The target, plethodontid modulating factor: MAKFLALLLTTAAALGLVQAQCPANAVLCGTTIVDTLQCAPEGSLVFITPAGNDPRNCAFHTNEDGLPQGRGAFCCAEGRCFQNGLQASCD

The starting antibody Fv: VH: QVHLQQSGAELLRPGTSVKMSCKASGYTPPSLFIGWTKQRPGHGLEWIGDINLFIGNANYNEKFKGKATLTADKSSSTAYMQFSSLTSEDSAIYYCARFYDNGRFITGYAYWGQGTSVTVSS VL: DIILTQDELSNPVTSGESVSISCRSSKSILEILGHSLLNWFLQRPGQSPQLLIYLASNRFSGVSDRFSGSGSGTDFTLEISRVKAEDVGVYYCQQEGGSTVTFGGGTKLEIK

Here is the predicted structure of the unmutated complex.
Amino acid sequence: MAKFLALLLTTAAALGLVQAQCPANAVLCGTTIVDTLQCAPEGSLVFITPAGNDPRNCAFHTNEDGLPQGRGAFCCAEGRCFQNGLQASCD
Amino acid sequence: QVHLQQSGAELLRPGTSVKMSCKASGYTPPSLFIGWTKQRPGHGLEWIGDINLFIGNANYNEKFKGKATLTADKSSSTAYMQFSSLTSEDSAIYYCARFYDNGRFITGYAYWGQGTSVTVSS
Amino acid sequence: DIILTQDELSNPVTSGESVSISCRSSKSILEILGHSLLNWFLQRPGQSPQLLIYLASNRFSGVSDRFSGSGSGTDFTLEISRVKAEDVGVYYCQQEGGSTVTFGGGTKLEIK
């Protein structure tokens, strides 16, 4: 009883973490970051997005700490950034 | 036109610290990254780290973690680099540089400051 | 952990010749949409570095068409045709994948 209850409490506490970190060393579409994983806010992506683009249409590298980077960012046409595992591409 | 203006030459004693600046002017995109490099006399270029001026996030070469501190003042478009515990091996020219943003990619240090010469007397 | 190795040129180059400068990476260079994140710089004596080639093969604005870059994976080449006196300096390759940036050791170009 107590052992089972302690396991549930640790699981619930882990699931209660709302600020998920993005996967490290990945390439992620802005839609993946903001909408699917919710691991960084859209406002933070604006400052690392190639000029003149909506962050959701772009792909971002994450560093070893899982932080999205502007270095190596690239943008696709509207609605054309596709996520495949930890890699992103334009179509 | 994009311009990076670096602070003036420094002559310092061992064991002290130095803080140098890099002021960006001209076109200011939503993404403004300033990278820092070291070049000792007769040696190649060595990356120290980079910083986003608007968010303040920095990445460091592992060799310079604990040695270099990158900061930014977004209101003045100025990046700063501080070195601590100076030794003669810190005598070098330090460059700041800004990434190229062509609206499709952000890559490549396209715009360079004139360099800050640091001399640590023995 | 990426190490970029650049070979030395064995002799000063004759004006008007073509020269190839190599850059070899210890690991495969990151690609985005078929573009390798590898750049080339020239540093002339007493000057700041200047960008020549970005994404392995794209000439930066104002760079002469005498310069061309090629390669993928671990092997990259900068070609300089009809070498001129103004081309004298040190050429650096540079990679910018993930959280780190690495420069090659540089290749000095001299003209006899």

The site spans a helical patch around Phe47 and Ile48, the loop through Pro50, Ala51 and Asn53, strands carrying His61, Asn63 and Gly72 to Cys75, and loop residues including Arg71 and Cys90. Binder residues are marked VH or VL, and unmarked residues are the target's. Numbering is sequential along each chain. Nothing here has been assayed: all structures and effects on binding are a model's predictions. Each candidate is compared with the parent, the best design so far.

What does VH P30Y + VH F105L do to affinity?

It leaves predicted affinity about the same, so the starting design remains the parent. VH Tyr30 rests against Phe47, which the proline only grazes. VH Leu105 keeps the phenylalanine's contact with Phe74, suggesting that a ring is optional there.

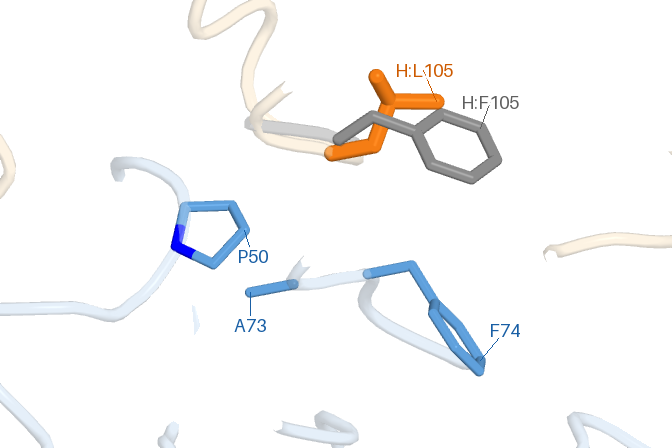
VH F105L, with the old side chain gray, the new one orange, and target Pro50, Ala73 and Phe74 blue. Dashes in these pictures mark polar contacts in a single prediction; some don't hold up in repeat predictions, and the text doesn't count them.

How does VH D101G + VL L33P fare against the parent?

It fares worse in the prediction and is dropped. VH Asp101 lies against Pro50 and Ala51 and hydrogen-bonds to the Ala51 backbone, all of which glycine gives up. VL Pro33 keeps Phe74 but loses the leucine's reach to Cys90. Either loss could be responsible.

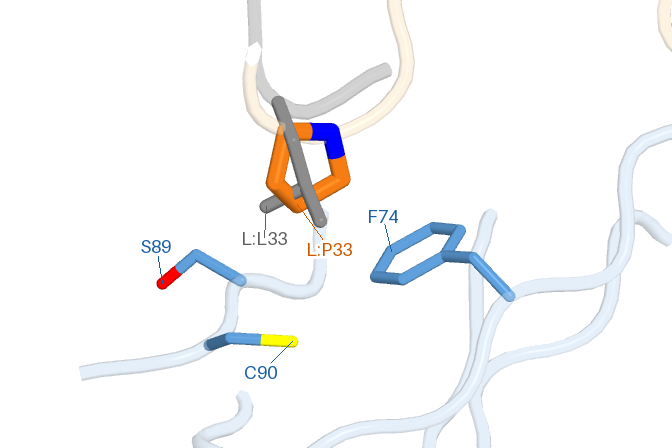
VL L33P beside target Phe74, Ser89 and Cys90.

Does VH T28I + VH P30I do anything to binding?

Not really: it is predicted to be neutral, and the parent stays. VH position 28 makes no lasting contact either way. VH Ile30 turns a glancing touch on Val46 and Phe47 into packing, but more nonpolar contact here again brings no evident benefit.

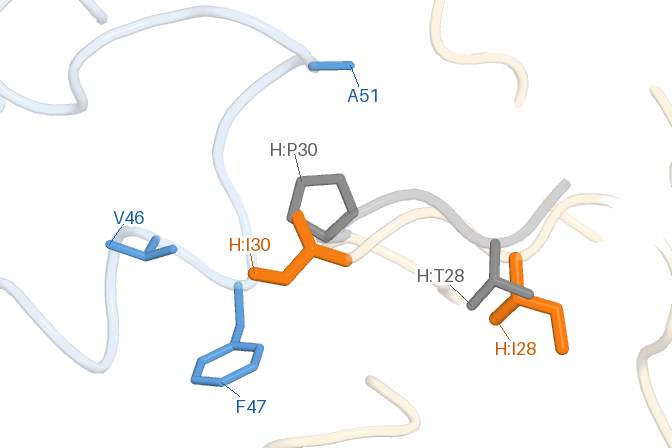
VH T28I + VH P30I with target Val46, Phe47 and Ala51.

What happens to affinity with VH F33L + VL L38F?

Predicted affinity rises, and this candidate becomes the parent. VH Phe33 packs against Ile48 and Gly70, whereas the smaller leucine merely brushes Arg71. VL position 38 has no stable target contact before or after. Elsewhere, the VL Glu96 backbone gains a hydrogen bond to Arg71. These contacts do not clearly explain the gain.

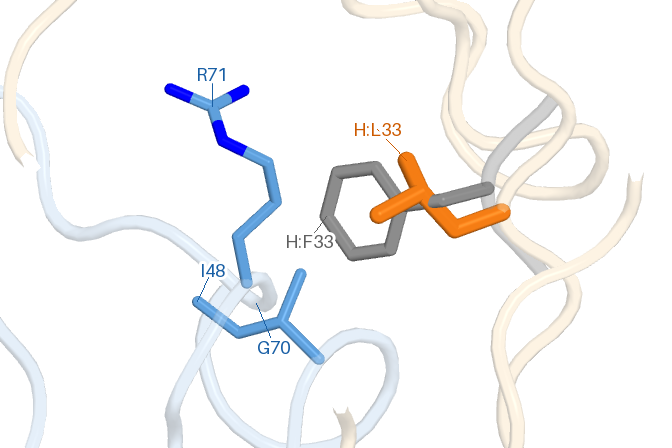
VH F33L with target Ile48, Gly70 and Arg71.

How does VH G103L + VH R104N compare with the parent?

It is predicted to bind worse and is set aside. Both positions keep their backbone hydrogen bonds, to Asn53 and Cys75 respectively, and the leucine adds contact with Ala51. The cost may lie instead in losing glycine's flexibility or arginine's charge from CDR-H3.

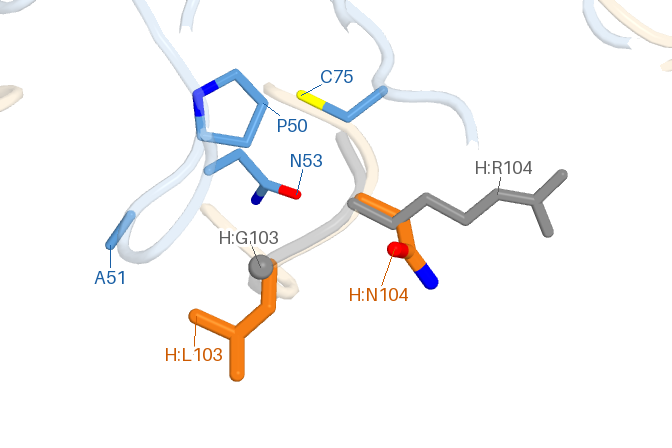
VH G103L + VH R104N with target Ala51, Asn53 and Cys75.

Does VH F105Y + VL L30T affect binding at all?

Hardly, by prediction, so the parent stands. VH Tyr105 still covers Phe74, while the shorter VL Thr30 nearly loses the leucine's contact with His61. Target Glu64 gains a salt bridge to VH Lys65 but also a like-charged neighbor, VH Glu62, and these may offset each other.

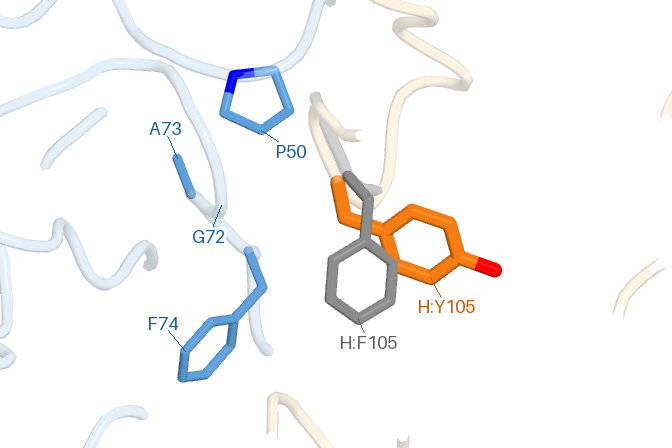
VH F105Y with target Gly72, Ala73 and Phe74.

What does VH N59T + VH F105H do to affinity?

Computed affinity barely moves, and the parent is kept. VH Thr59 loses the asparagine's hydrogen bond to Gln69. VH His105 sits against Phe74, so this position appears to accept even a more polar ring.

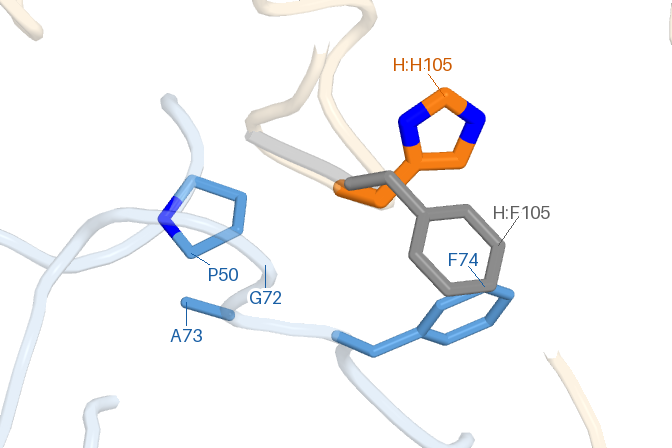
VH F105H with target Gly72, Ala73 and Phe74.

How does VH L33F + VL T100S fare?

It fares far worse in the model and is discarded. The restored VH Phe33 regains Ile48 and Gly70, while VL position 100 only skims Arg71 as either threonine or serine. The contacts leave so large a drop unexplained, though threonine's branching might help shape CDR-L3.

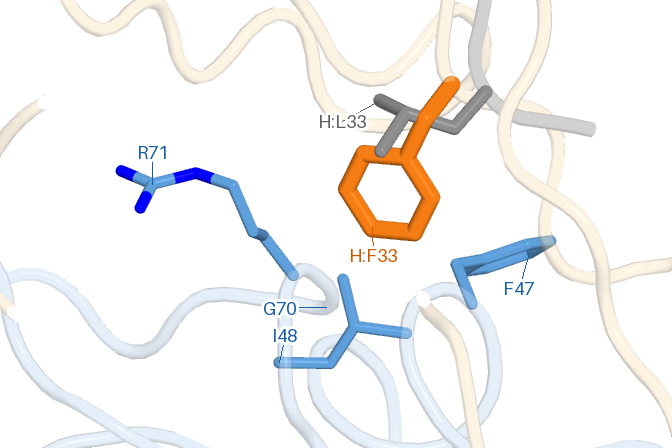
VH L33F with target Ile48, Gly70 and Arg71.

Does VH I106L + VL I32L change binding?

Yes, it weakens predicted binding, and the parent stays. VH Leu106 retains the packing against Pro50 and Gly70 and the backbone pairing with Gly72 and Ala73. VL Leu32 keeps Val27, His61 and Phe74 but loses Gly72. Since both substitutions only move a branch point, shape is the likely issue.

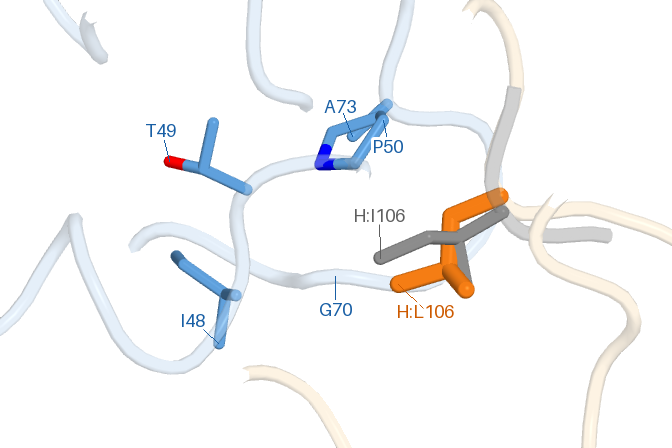
VH I106L with target Pro50, Gly70 and Ala73.

What effect does VH D50E + VL I32L have on affinity?

Little is predicted, so neither is kept. The longer VH Glu50 preserves the salt bridge to Arg71 and adds packing against it, while VL Leu32 retains only Phe74. This hints that VH I106L causes the previous drop, unless the glutamate is compensating here.

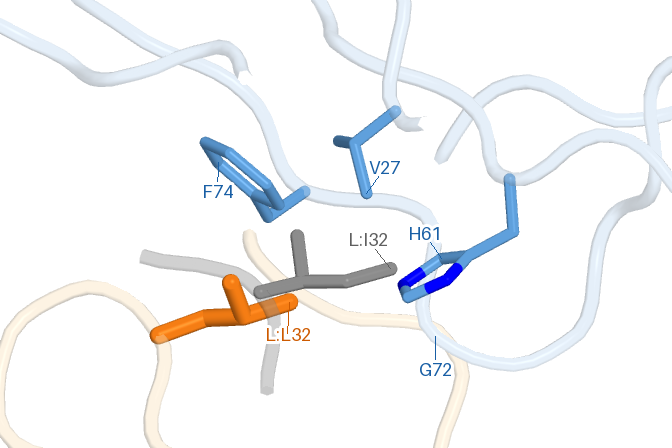
VL I32L with target Val27, His61, Gly72 and Phe74.

How does VH L33F + VL S36T measure up to the parent?

It fares about equally in the prediction and is not adopted. VH Phe33 trades a slight touch on Arg71 for contact with Ile48, and VL position 36 stays out of steady contact. Phenylalanine alone therefore seems insufficient to explain the large loss seen alongside VL T100S.

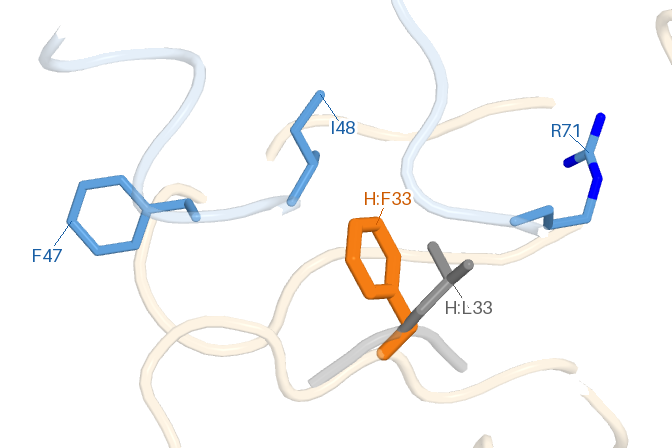
VH L33F with target Phe47, Ile48 and Arg71.

Does VH L33F + VH N52Q make any difference to binding?

Not much in the model, and the parent holds. VH Phe33 again meets Ile48 and Gly70. VH Gln52, a longer amide, keeps the hydrogen bond to the Phe47 backbone and also leans on that residue. Leucine's own advantage at VH position 33 remains uncertain.

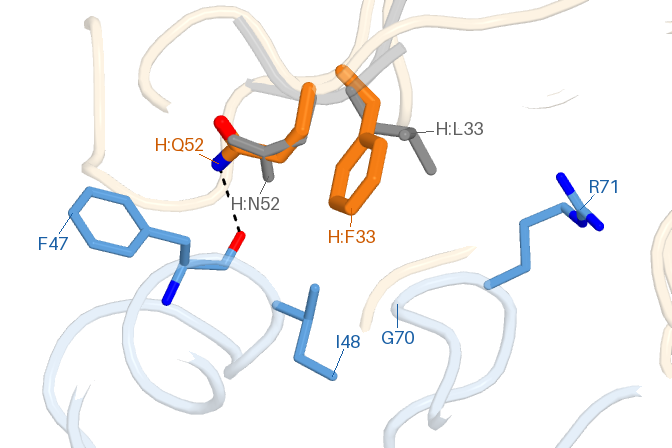
VH L33F + VH N52Q with target Phe47, Ile48 and Gly70.

What does VL L30M + VL L37F do to affinity?

It leaves expected affinity about level, and the parent is unchanged. VL Met30 adds Val27 and Phe74 to its His61 contact, and VL Phe37 adds Phe74 to Gly72. However, VL Ile32 loses His61 and VL Leu33 loses Phe74, so CDR-L1 seems mostly to redistribute its contacts.

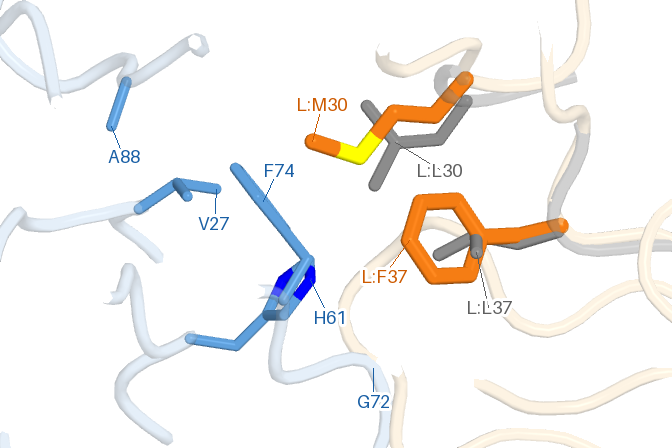
VL L30M + VL L37F with target Val27, His61, Gly72 and Phe74, the old binder laid onto the new pose.

How does VH G103L + VL L33F fare against the parent?

About equally, as modelled, so it is not carried forward. VH Leu103 again adds Ala51. VL Phe33 keeps Phe74 and Cys90 and spreads onto Ala59, Cys76, Ala88 and Ser89. Either this wider footprint adds little, or it offsets a cost of replacing the glycine.

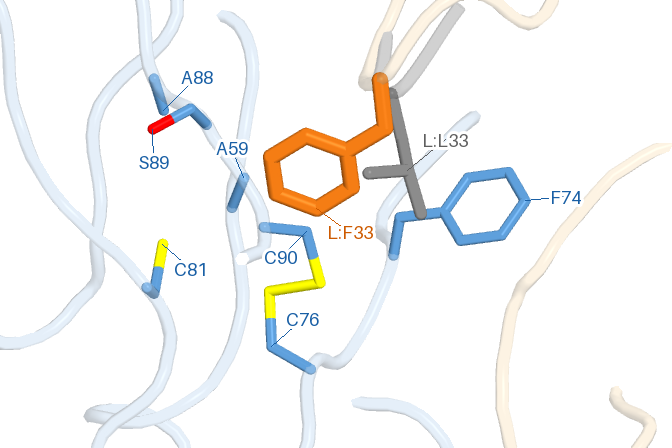
VL L33F with target Ala59, Phe74, Cys76, Ala88 and Cys90.

Does VH D50Y + VH D101K do anything to binding?

Yes, it greatly weakens predicted binding and is rejected. The model cannot place this candidate reliably, so its contacts are unknown. In the parent, VH Asp50 pairs with Arg71 and VH Asp101 bonds to the Ala51 backbone. Removing both carboxylates plausibly releases both anchors.

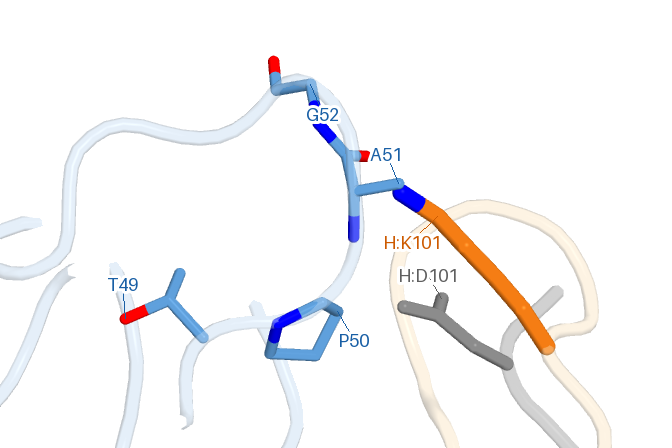
VH D101K laid onto the earlier design's pose, with target Thr49, Pro50, Ala51 and Gly52.

What happens to affinity with VL G98E + VL S99G?

Predicted affinity falls, and the parent remains. VL Glu98 loses the glycine's backbone bond to Arg71 and only grazes Asn25. VL Gly99 bonds to Arg71 but lacks the serine's bond to the Glu64 backbone. VH Glu62 also comes near Glu64, so repulsion may contribute.

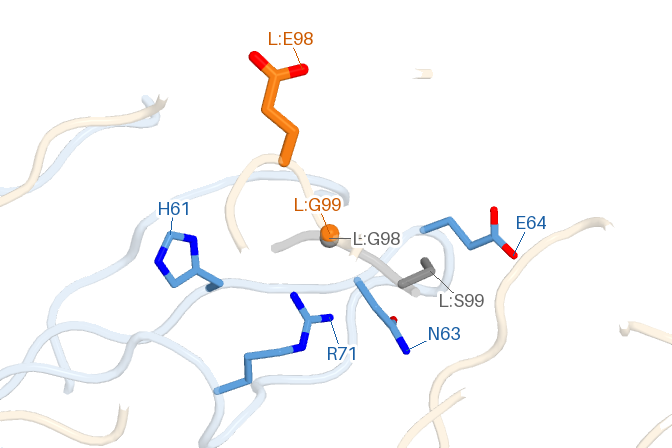
VL G98E + VL S99G with target Asn63, Glu64 and Arg71.

How does VL I32S + VL E96D compare with the parent?

It fares better in the prediction and becomes the parent. Where isoleucine offers only packing, VL Ser32 hydrogen-bonds to His61 and the Gly72 backbone, giving up Val27 but still touching Phe74. VL Asp96 keeps the backbone bond to Arg71. The hydroxyl's polar partners are a plausible cause, though the substitutions are not tested separately.

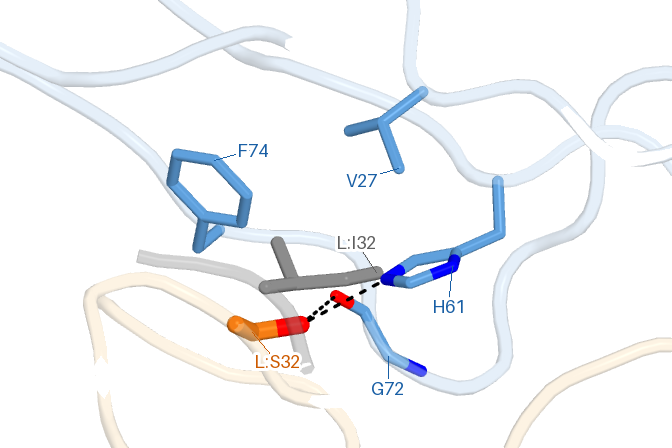
VL I32S with target Val27, His61, Gly72 and Phe74.

Does VL D96E + VL G98A affect binding at all?

Yes, it strengthens predicted binding, and both substitutions are kept. The restored VL Glu96 lies against Arg71 instead of bonding to it. VL Ala98 keeps its backbone bond to Arg71, and VL Gly97 adds another. Alanine may steady the loop, although glutamate's packing could also help.

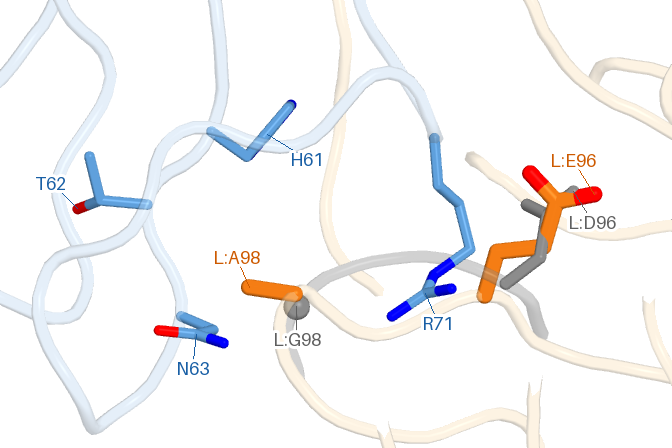
VL D96E + VL G98A with target His61, Asn63 and Arg71.

This candidate is the best overall and is predicted to bind far better than the start. It carries VH F33L + VL I32S + VL L38F + VL G98A: VH: QVHLQQSGAELLRPGTSVKMSCKASGYTPPSLLIGWTKQRPGHGLEWIGDINLFIGNANYNEKFKGKATLTADKSSSTAYMQFSSLTSEDSAIYYCARFYDNGRFITGYAYWGQGTSVTVSS VL: DIILTQDELSNPVTSGESVSISCRSSKSILESLGHSLFNWFLQRPGQSPQLLIYLASNRFSGVSDRFSGSGSGTDFTLEISRVKAEDVGVYYCQQEGASTVTFGGGTKLEIK

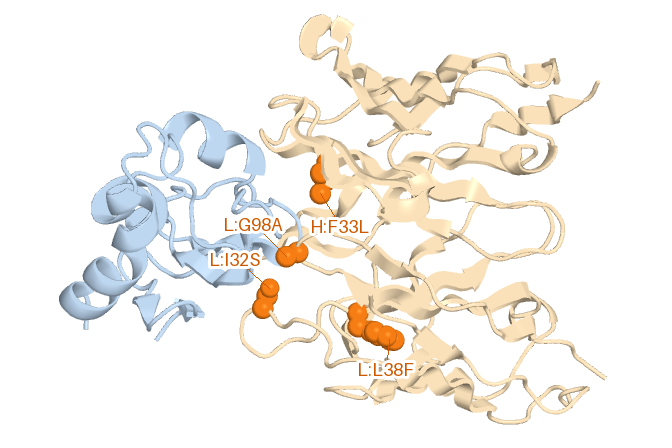
The final complex, target pale blue and binder pale orange, with side chains that differ from the start as orange spheres.

The predictions favor a binder that surrounds Arg71, with an acid at VH 50, packing from VH Leu33, VH Phe99, VL Glu96 and VL Val101, and backbone bonds from small residues at VL 97 to 99. They favor serine at VL 32, bonding to His61 and Gly72 amid nonpolar neighbors. In CDR-H3, they favor keeping VH Asp101 against Ala51, and VH Arg104 and VH Ile106 paired with the target's strand. An amide at VH 52, with nonpolar VH Phe54 and VH Ile55, holds Phe47, while VH 105 accepts several sizable side chains against Phe74.

Extra bulk in CDR-H1 or CDR-L1 brings no clear predicted gain. Although paired substitutions leave individual blame uncertain, the predictions argue against removing the two VH aspartates, placing proline at VL 33 or glutamate at VL 98, and assuming that swaps as mild as VH I106L or VL T100S are harmless.